Q: The target is a carrier domain-containing protein from Bacteroidota: MDTLNRLRELLMPVLGITSIDEIKPDSALVKDLGAESIDFVEILYLIETEMGVKIKIQEIAMTEYSSDGSNLQNGKITGEIAEKLNRDFNTSRFCEGMTVKELFESFTVMDFATIIDKKRNSH

The starting design is a 94-residue minibinder: SAIVAYFLAYFIGFGGEEVVEEFAQSPEAERIAERLADNLQEAARGGGVLSPEEKQILRDRREELLEKYGDDPDSFEAYADEFIAAIVRVAAQQ

Predicted structure:
């Protein structure tokens, strides 16, 4: 079973969702599915125990796209960061001027699966 | 970096946007945020998936802590430490 579908299944008990069709690849975990911080730490725990991949909360913050924090202006991503994100997540959703809050709230199930796969493939 | 500090403070619901921004700009914010992120994640390992009732206990505690600490950026560490302690206590009851 691929990473995306395993993640969709694992999200169901954490979020109290009973139909997998409610959890689409483009569903935003926060904005669309209502995930809270407590849910995220449980999701990271389940990813480690069920999938063998350890992901830190800091990695969800996308800190690897800012080598020294200089790529943010007033908590907003730069055009360079937006281009890196779009390339790495194979999308066009990220734009210059998005806040860290907006970026995190729009973070999709597919985006999370991409992070999991990157961690797996770095071994 | 200021990104991790801003994210963590937003992530656990601390204060208003101005308070979060002020905390994130402090010289020790990155060190504090890295420690607290690690502790938050470790606290969740002991309990597995919490019940709806257990999660509600934590939401209620967070509201209490926001009334106590939420207007003062210098209080973020205390806020986060007390919230993490609540997670540990709820998780240990499983």
């Amino acid at each position: 079973m691929d990473t995306l579908n395993r993640l969709r299944e694992l999200l169901m008990p954490v979020l109290g969702i009973t139909s997998i069709d409610e959890i689409k690849p483009d569903s935003a975990l926060v904005k669309d599915l209502g995930a809270e911080s407590i849910d995220f730490v449980e999701i990271l725990y389940l990813i480690e125990t069920e999938m063998g991949v350890k992901i830190k909360i800091q990695e969800i913050a996308m800190t690897e796209y800012s080598s020294d924090g200089s790529n943010l202006q007033n908590g907003k991503i730069t055009g360079e960061i937006a281009e890196k994100l779009n390339r790495d997540f194979n999308t066009s959703r990220f734009c210059e001027g998005m806040t860290v809050k907006e970026l995190f709230e729009s973070f999709t199930v597919m985006d999370f699966a991409t992070i999991i796969d990157k961690k797996r493939n770095s071994h | 970096s200021a990104i991790v500090a801003y994210f963590l403070a937003y992530f656990i619901g601390f204060g208003g946007e101005e308070v979060v921004e002020e905390f994130a700009q402090s010289p020790e914010a990155e060190r504090i945020a890295e420690r607290l992120a690690d502790n938050l994640q470790e606290a969740a390992r002991g309990g597995g998936v919490l019940s709806p009732e257990e999660k509600q206990i934590l939401r209620d505690r967070r509201e209490e802590l926001l009334e106590k600490y939420g207007d003062d950026p210098d209080s973020f560490e205390a806020y986060a430490d007390e919230f993490i302690a609540a997670i540990v206590r709820v998780a240990a009851q499983q």

What is the site like?

A: It is mostly helical. Target Phe40, Ile57, Ile60 and Phe104 form a hydrophobic patch, Glu36, Asp39 and Glu42 make an acidic stretch around Ile38, and a loop carries Leu72. Every gain, loss or lack of change described here, like every structure, is a computational estimate rather than a measurement.

Q: The first design is Q41N+V49R. Binder Gln41 hydrogen-bonds to the backbone of target Ile55 and Ile57, and binder Val49 rests against target Val14, Glu42 and Leu46. Suppose I claim this variant binds better than the start. Do you agree?

A: Agreed, it is predicted to bind far better, and it becomes the incumbent, the design to build on. Asn41 keeps the bond to target Ile57 and adds one to Gln58, while Arg49 forms a salt bridge with target Glu50. The shorter amide may fit better and the charge pair may help, but this design cannot separate them.

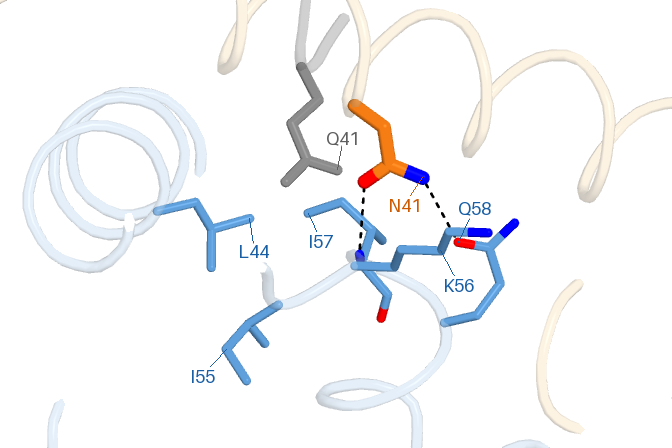
Q41N near target Ile55, Lys56, Ile57 and Gln58, with the old side chain gray, the new one orange and target residues blue. Throughout, dashed lines are the polar contacts of just the one model drawn; the text goes by what most predictions agree on, which may be fewer bonds.

Q: Binder Ala2 only grazes target Leu72. What would you expect A2N to do to binding, if anything?

A: Probably strengthen it, by the predictions, so it is carried forward. Asn2 lies against target Asn71 and Leu72 and hydrogen-bonds to both, which may be one way to steady the binder's tip on that loop.

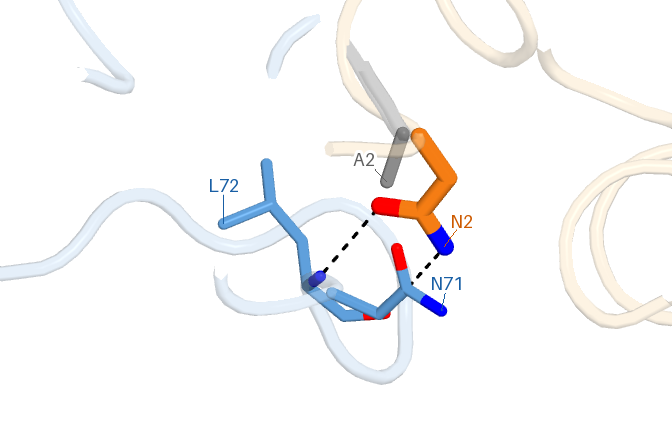
A2N beside target Asn71 and Leu72.

Q: N2P+G48R replaces that asparagine and binder Gly48, which hardly reaches target Glu42 and Tyr45. Does it bind more tightly or more loosely than the incumbent?

A: Neither; predicted binding is about the same, and the incumbent stays. Pro2 loses the hydrogen bonds, and Arg48 makes little contact. Either those bonds are dispensable or something compensates, perhaps proline's rigidity; the contacts do not settle it.

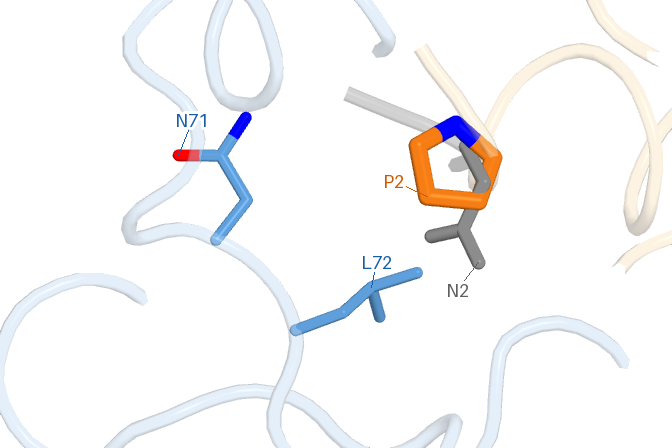
N2P beside target Asn71 and Leu72.

Q: Binder Leu40 sits against target Ile57. After L40A, does binding go down?

A: Yes, computed binding goes down. Ala40 scarcely reaches that isoleucine, so shortening the side chain probably leaves a gap in the hydrophobic packing.

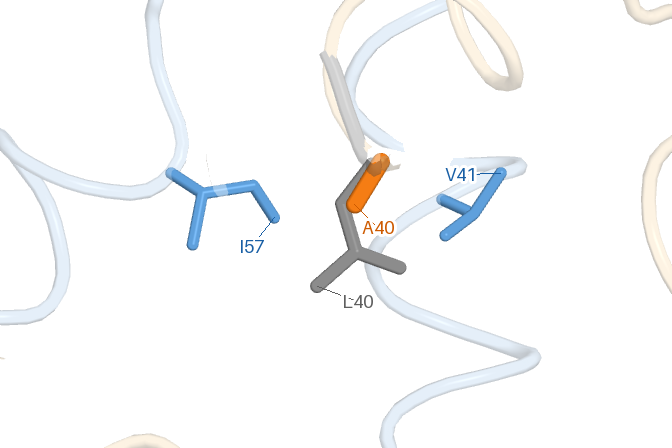
L40A near target Val41 and Ile57.

Q: Binder Phe11 contacts target Ser37, Phe40, Ile57 and Phe104, and binder Glu21 hydrogen-bonds to the backbone of target Asn74. How does F11Y+E21V alter recognition?

A: Predicted recognition worsens. Tyr11 gains a bond to the backbone of target Ser37 but loses contact with Ile57. Val21 still touches target Asn74, without the bond. A hydroxyl may be costly to bury in this patch, though either substitution could be responsible.

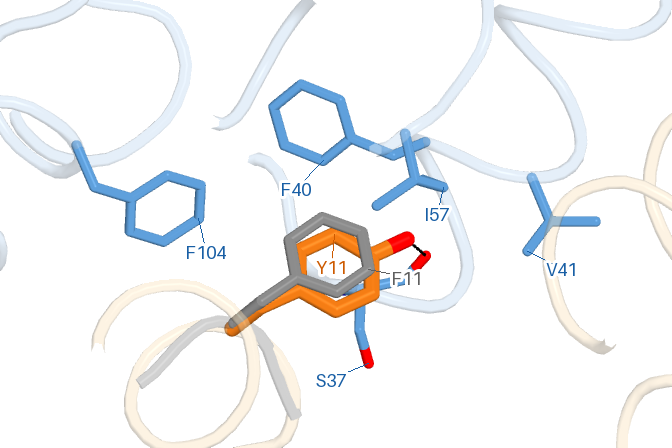
F11Y among target Ser37, Phe40, Ile57 and Phe104.

Q: Binder Arg59, in helix 4, forms a salt bridge with target Glu36. How would binding shift with R59H?

A: It is not expected to shift much, and the incumbent stays. His59 hydrogen-bonds to the same glutamate and leans on target Ile38, which plausibly makes up for the salt bridge.

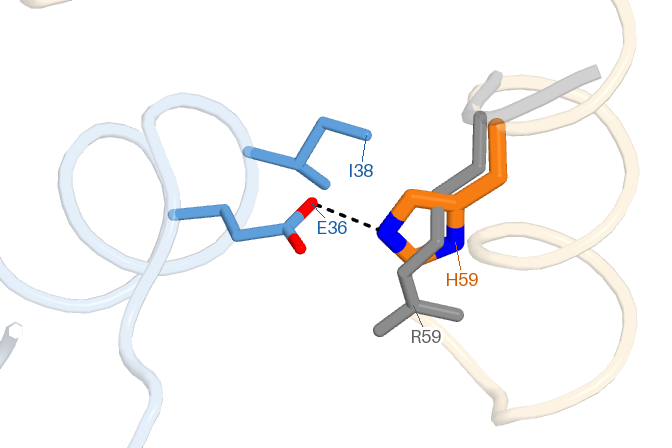
R59H near target Glu36 and Ile38.

Q: E21D+N41Q changes binder Glu21, bonded to target Asn74, and binder Asn41, bonded to target Ile57 and Gln58. Would you agree that it beats the incumbent?

A: No, it is predicted to bind far worse. The shorter Asp21 has no lasting target contact. Gln41 bonds to the backbone of target Ile55 and Ile57 but misses Gln58. Together with the first design, this suggests that asparagine suits position 41, although neither comparison isolates it.

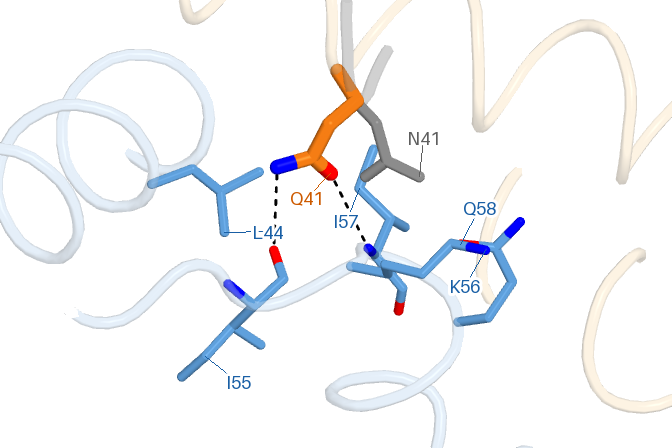
N41Q near target Ile55, Lys56, Ile57 and Gln58.

Q: Binder Ile3 nestles among target Thr63, Ser66, Leu72 and Val100. Binder Gln25 hydrogen-bonds to target Gln73 and the Leu72 backbone. What should I expect from I3F+Q25E?

A: Weaker binding, according to the predictions. Phe3 reaches further, to target Met62, Ile77 and Leu103, while Glu25 loses both bonds. Glutamate lacks glutamine's hydrogen-bond donor, which could explain the decline, but this pair alone cannot show that.

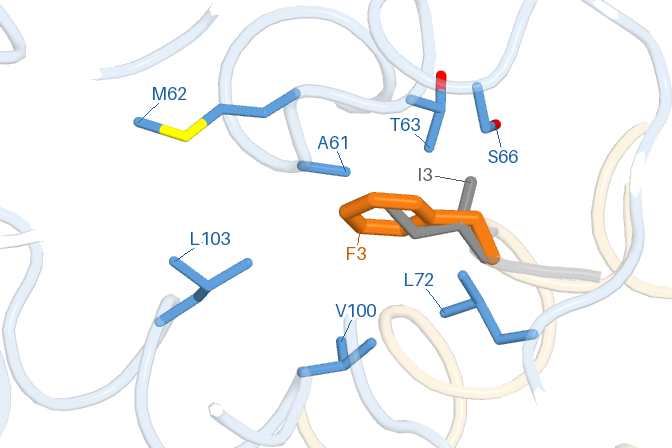
I3F among target Met62, Thr63, Leu72, Val100 and Leu103.

Q: I3G changes the same isoleucine, between target Thr63, Leu72 and Val100. Is binding tighter or looser?

A: Looser, as modelled. Gly3 only skims the pocket, and binder Ser1 and Asn2 lose hydrogen bonds to the target loop. Glycine probably leaves the pocket empty and may also loosen the start of helix 1.

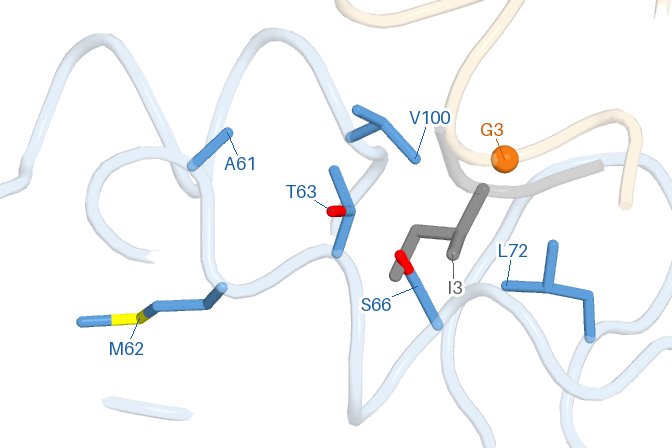
I3G among target Thr63, Ser66, Leu72 and Val100.

Q: Binder Tyr6 lies against target Leu72, Asn74, Gly75 and Val100, hydrogen-bonding to the loop's backbone. Does binding fall after Y6Q?

A: Yes, it is predicted to fall. Gln6 merely brushes target Gly75 and Val100, and the backbone bonds disappear. A flexible polar side chain apparently cannot replace a ring that both fills the space and positions a hydroxyl.

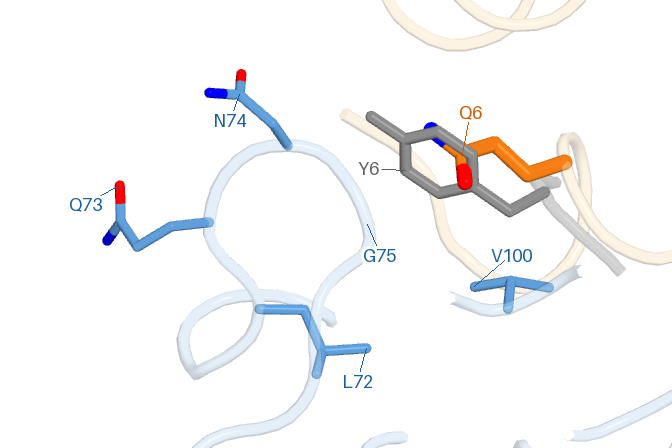
Y6Q near target Leu72, Asn74, Gly75 and Val100.

Q: And how does Y6I, replacing that same loop-bound tyrosine, affect recognition?

A: Computed recognition worsens. Ile6 keeps contact with target Val100 but lets go of the loop, so hydrophobicity alone seems insufficient too.

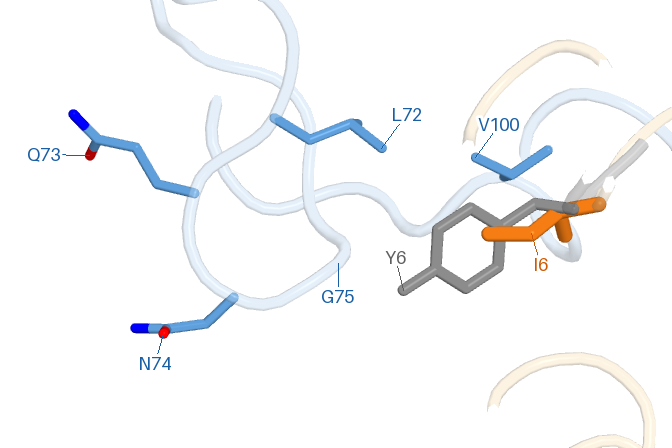
Y6I near target Leu72, Asn74, Gly75 and Val100.

Q: Back to binder Ile3, in its pocket by target Thr63 and Leu72. How would binding move with I3F alone?

A: It is predicted to stay about level, so isoleucine remains. Phe3 adds target Met62 and Leu103, but binder Tyr6, Phe7 and Leu40 each lose some packing, perhaps cancelling the gain. This points to Q25E as the likely liability in I3F+Q25E.

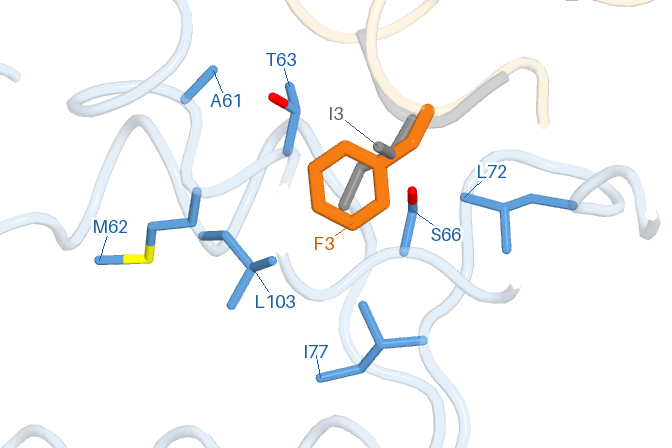
I3F among target Met62, Thr63, Leu72, Ile77 and Leu103.

Q: Binder Ile87, in helix 5, has only glancing contact with target Val41. If I call I87L a better binder, do you agree?

A: I disagree; it is predicted to be about equal and is not kept. Leu87 remains at the fringe of target Ile38 and Val41, where the side chain's branching probably matters little.

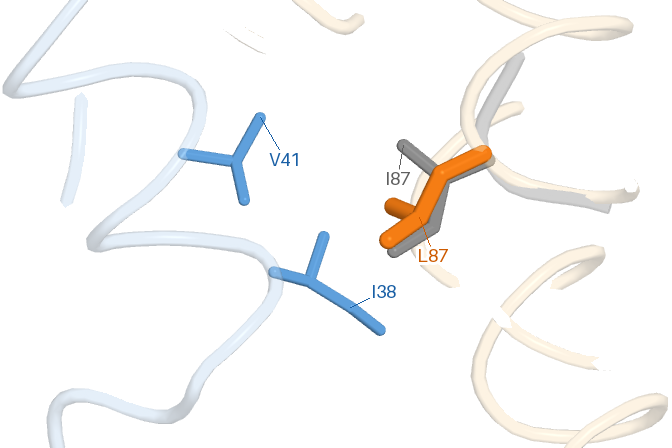
I87L near target Ile38 and Val41.

Q: Binder Asn2 bonds to target Asn71 and Leu72, and binder Gln25 to target Leu72 and Gln73. What, if anything, would N2R+Q25E do to binding?

A: It is expected to weaken it. Arg2 hardly meets target Leu72, and Glu25 holds no stable contact, so the grip on the loop probably slackens. Suspicion falls on Q25E again, though arginine may contribute.

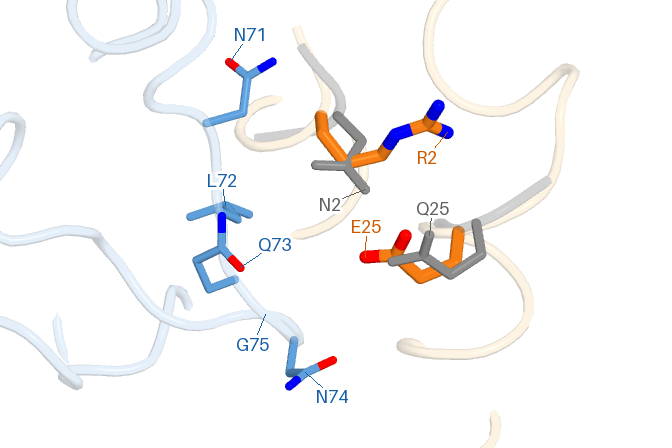
N2R+Q25E along the target loop from Asn71 to Gly75.

Q: Binder Leu4 and Ala47 come in with V4L+G47A, replacing Val4, which touches target Thr63, and Gly47, which grazes target Tyr45. Does that bind more tightly or more loosely?

A: More tightly in the predictions, making it the incumbent. Leu4 rests on target Gln58 instead, while Ala47 only brushes target Val41 and Tyr45. Binder Ser1 and Arg62 gain hydrogen bonds to target Gly69 and Ser37, respectively. Leucine's reach may help, and alanine may stabilise helix 3, but neither is tested alone.

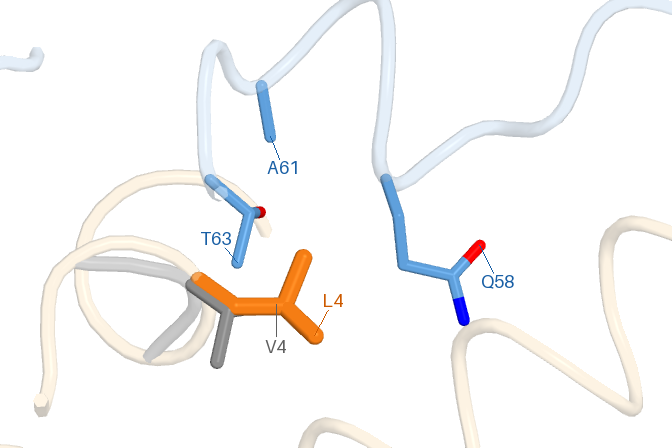
V4L near target Gln58, Ala61 and Thr63.

Q: Binder Ala37, in helix 3, is tucked against target Ile57 and Gln58. Does binding drop after A37L?

A: Yes, predicted binding drops sharply. Leu37 keeps target Gln58 but loses Ile57, and binder Ser1 releases target Ser66 and Gly69. The space is probably too tight for leucine, which would shift how the binder sits.

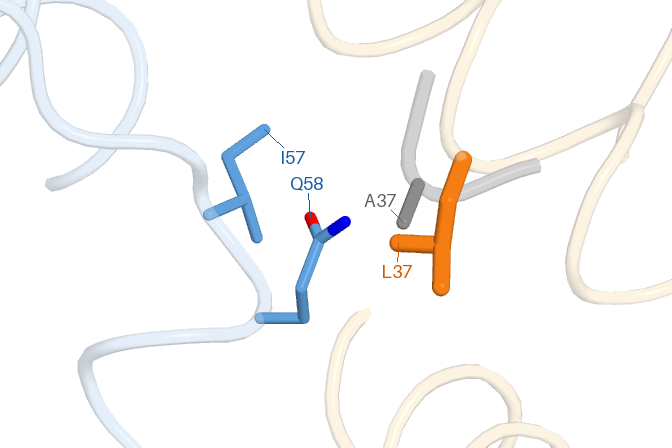
A37L beside target Ile57 and Gln58.

Q: Which design ranks highest overall?

A: The one carrying A2N+V4L+Q41N+G47A+V49R: SNILAYFLAYFIGFGGEEVVEEFAQSPEAERIAERLADNLNEAARGAGRLSPEEKQILRDRREELLEKYGDDPDSFEAYADEFIAAIVRVAAQQ

It is predicted to bind far better than the start, and its interface is modelled with confidence.

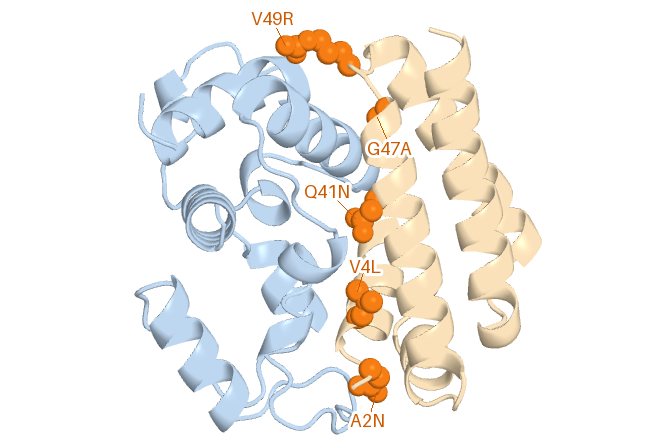
The final complex, with the target pale blue, the binder pale orange and side chains that differ from the start as orange spheres.

Q: So what does this target want from a binder?

A: The predictions favor a closely fitted hydrophobic centre: binder Phe7 and Phe11 against target Ile57 and Phe104, with leucine's bulk at position 40 and a small residue at 37. Beside it, they favor binder Asn41 bonding to target Ile57 and Gln58.

At the target's Leu72 loop, they favor a binder with tyrosine at 6, a sizeable hydrophobic residue at 3, and hydrogen-bonding partners such as Asn2, Glu21 and Gln25. Binder Arg45, Arg49, Lys55 and Arg59 meet the target's acidic residues, with histidine serving about as well at 59. Binder Leu4 and Ala47 are favored as a pair.

They argue against stripping binder position 3 or 40, replacing Tyr6 with glutamine or isoleucine, and crowding 37. On evidence from paired substitutions only, they also discourage Q25E, F11Y+E21V and especially E21D+N41Q.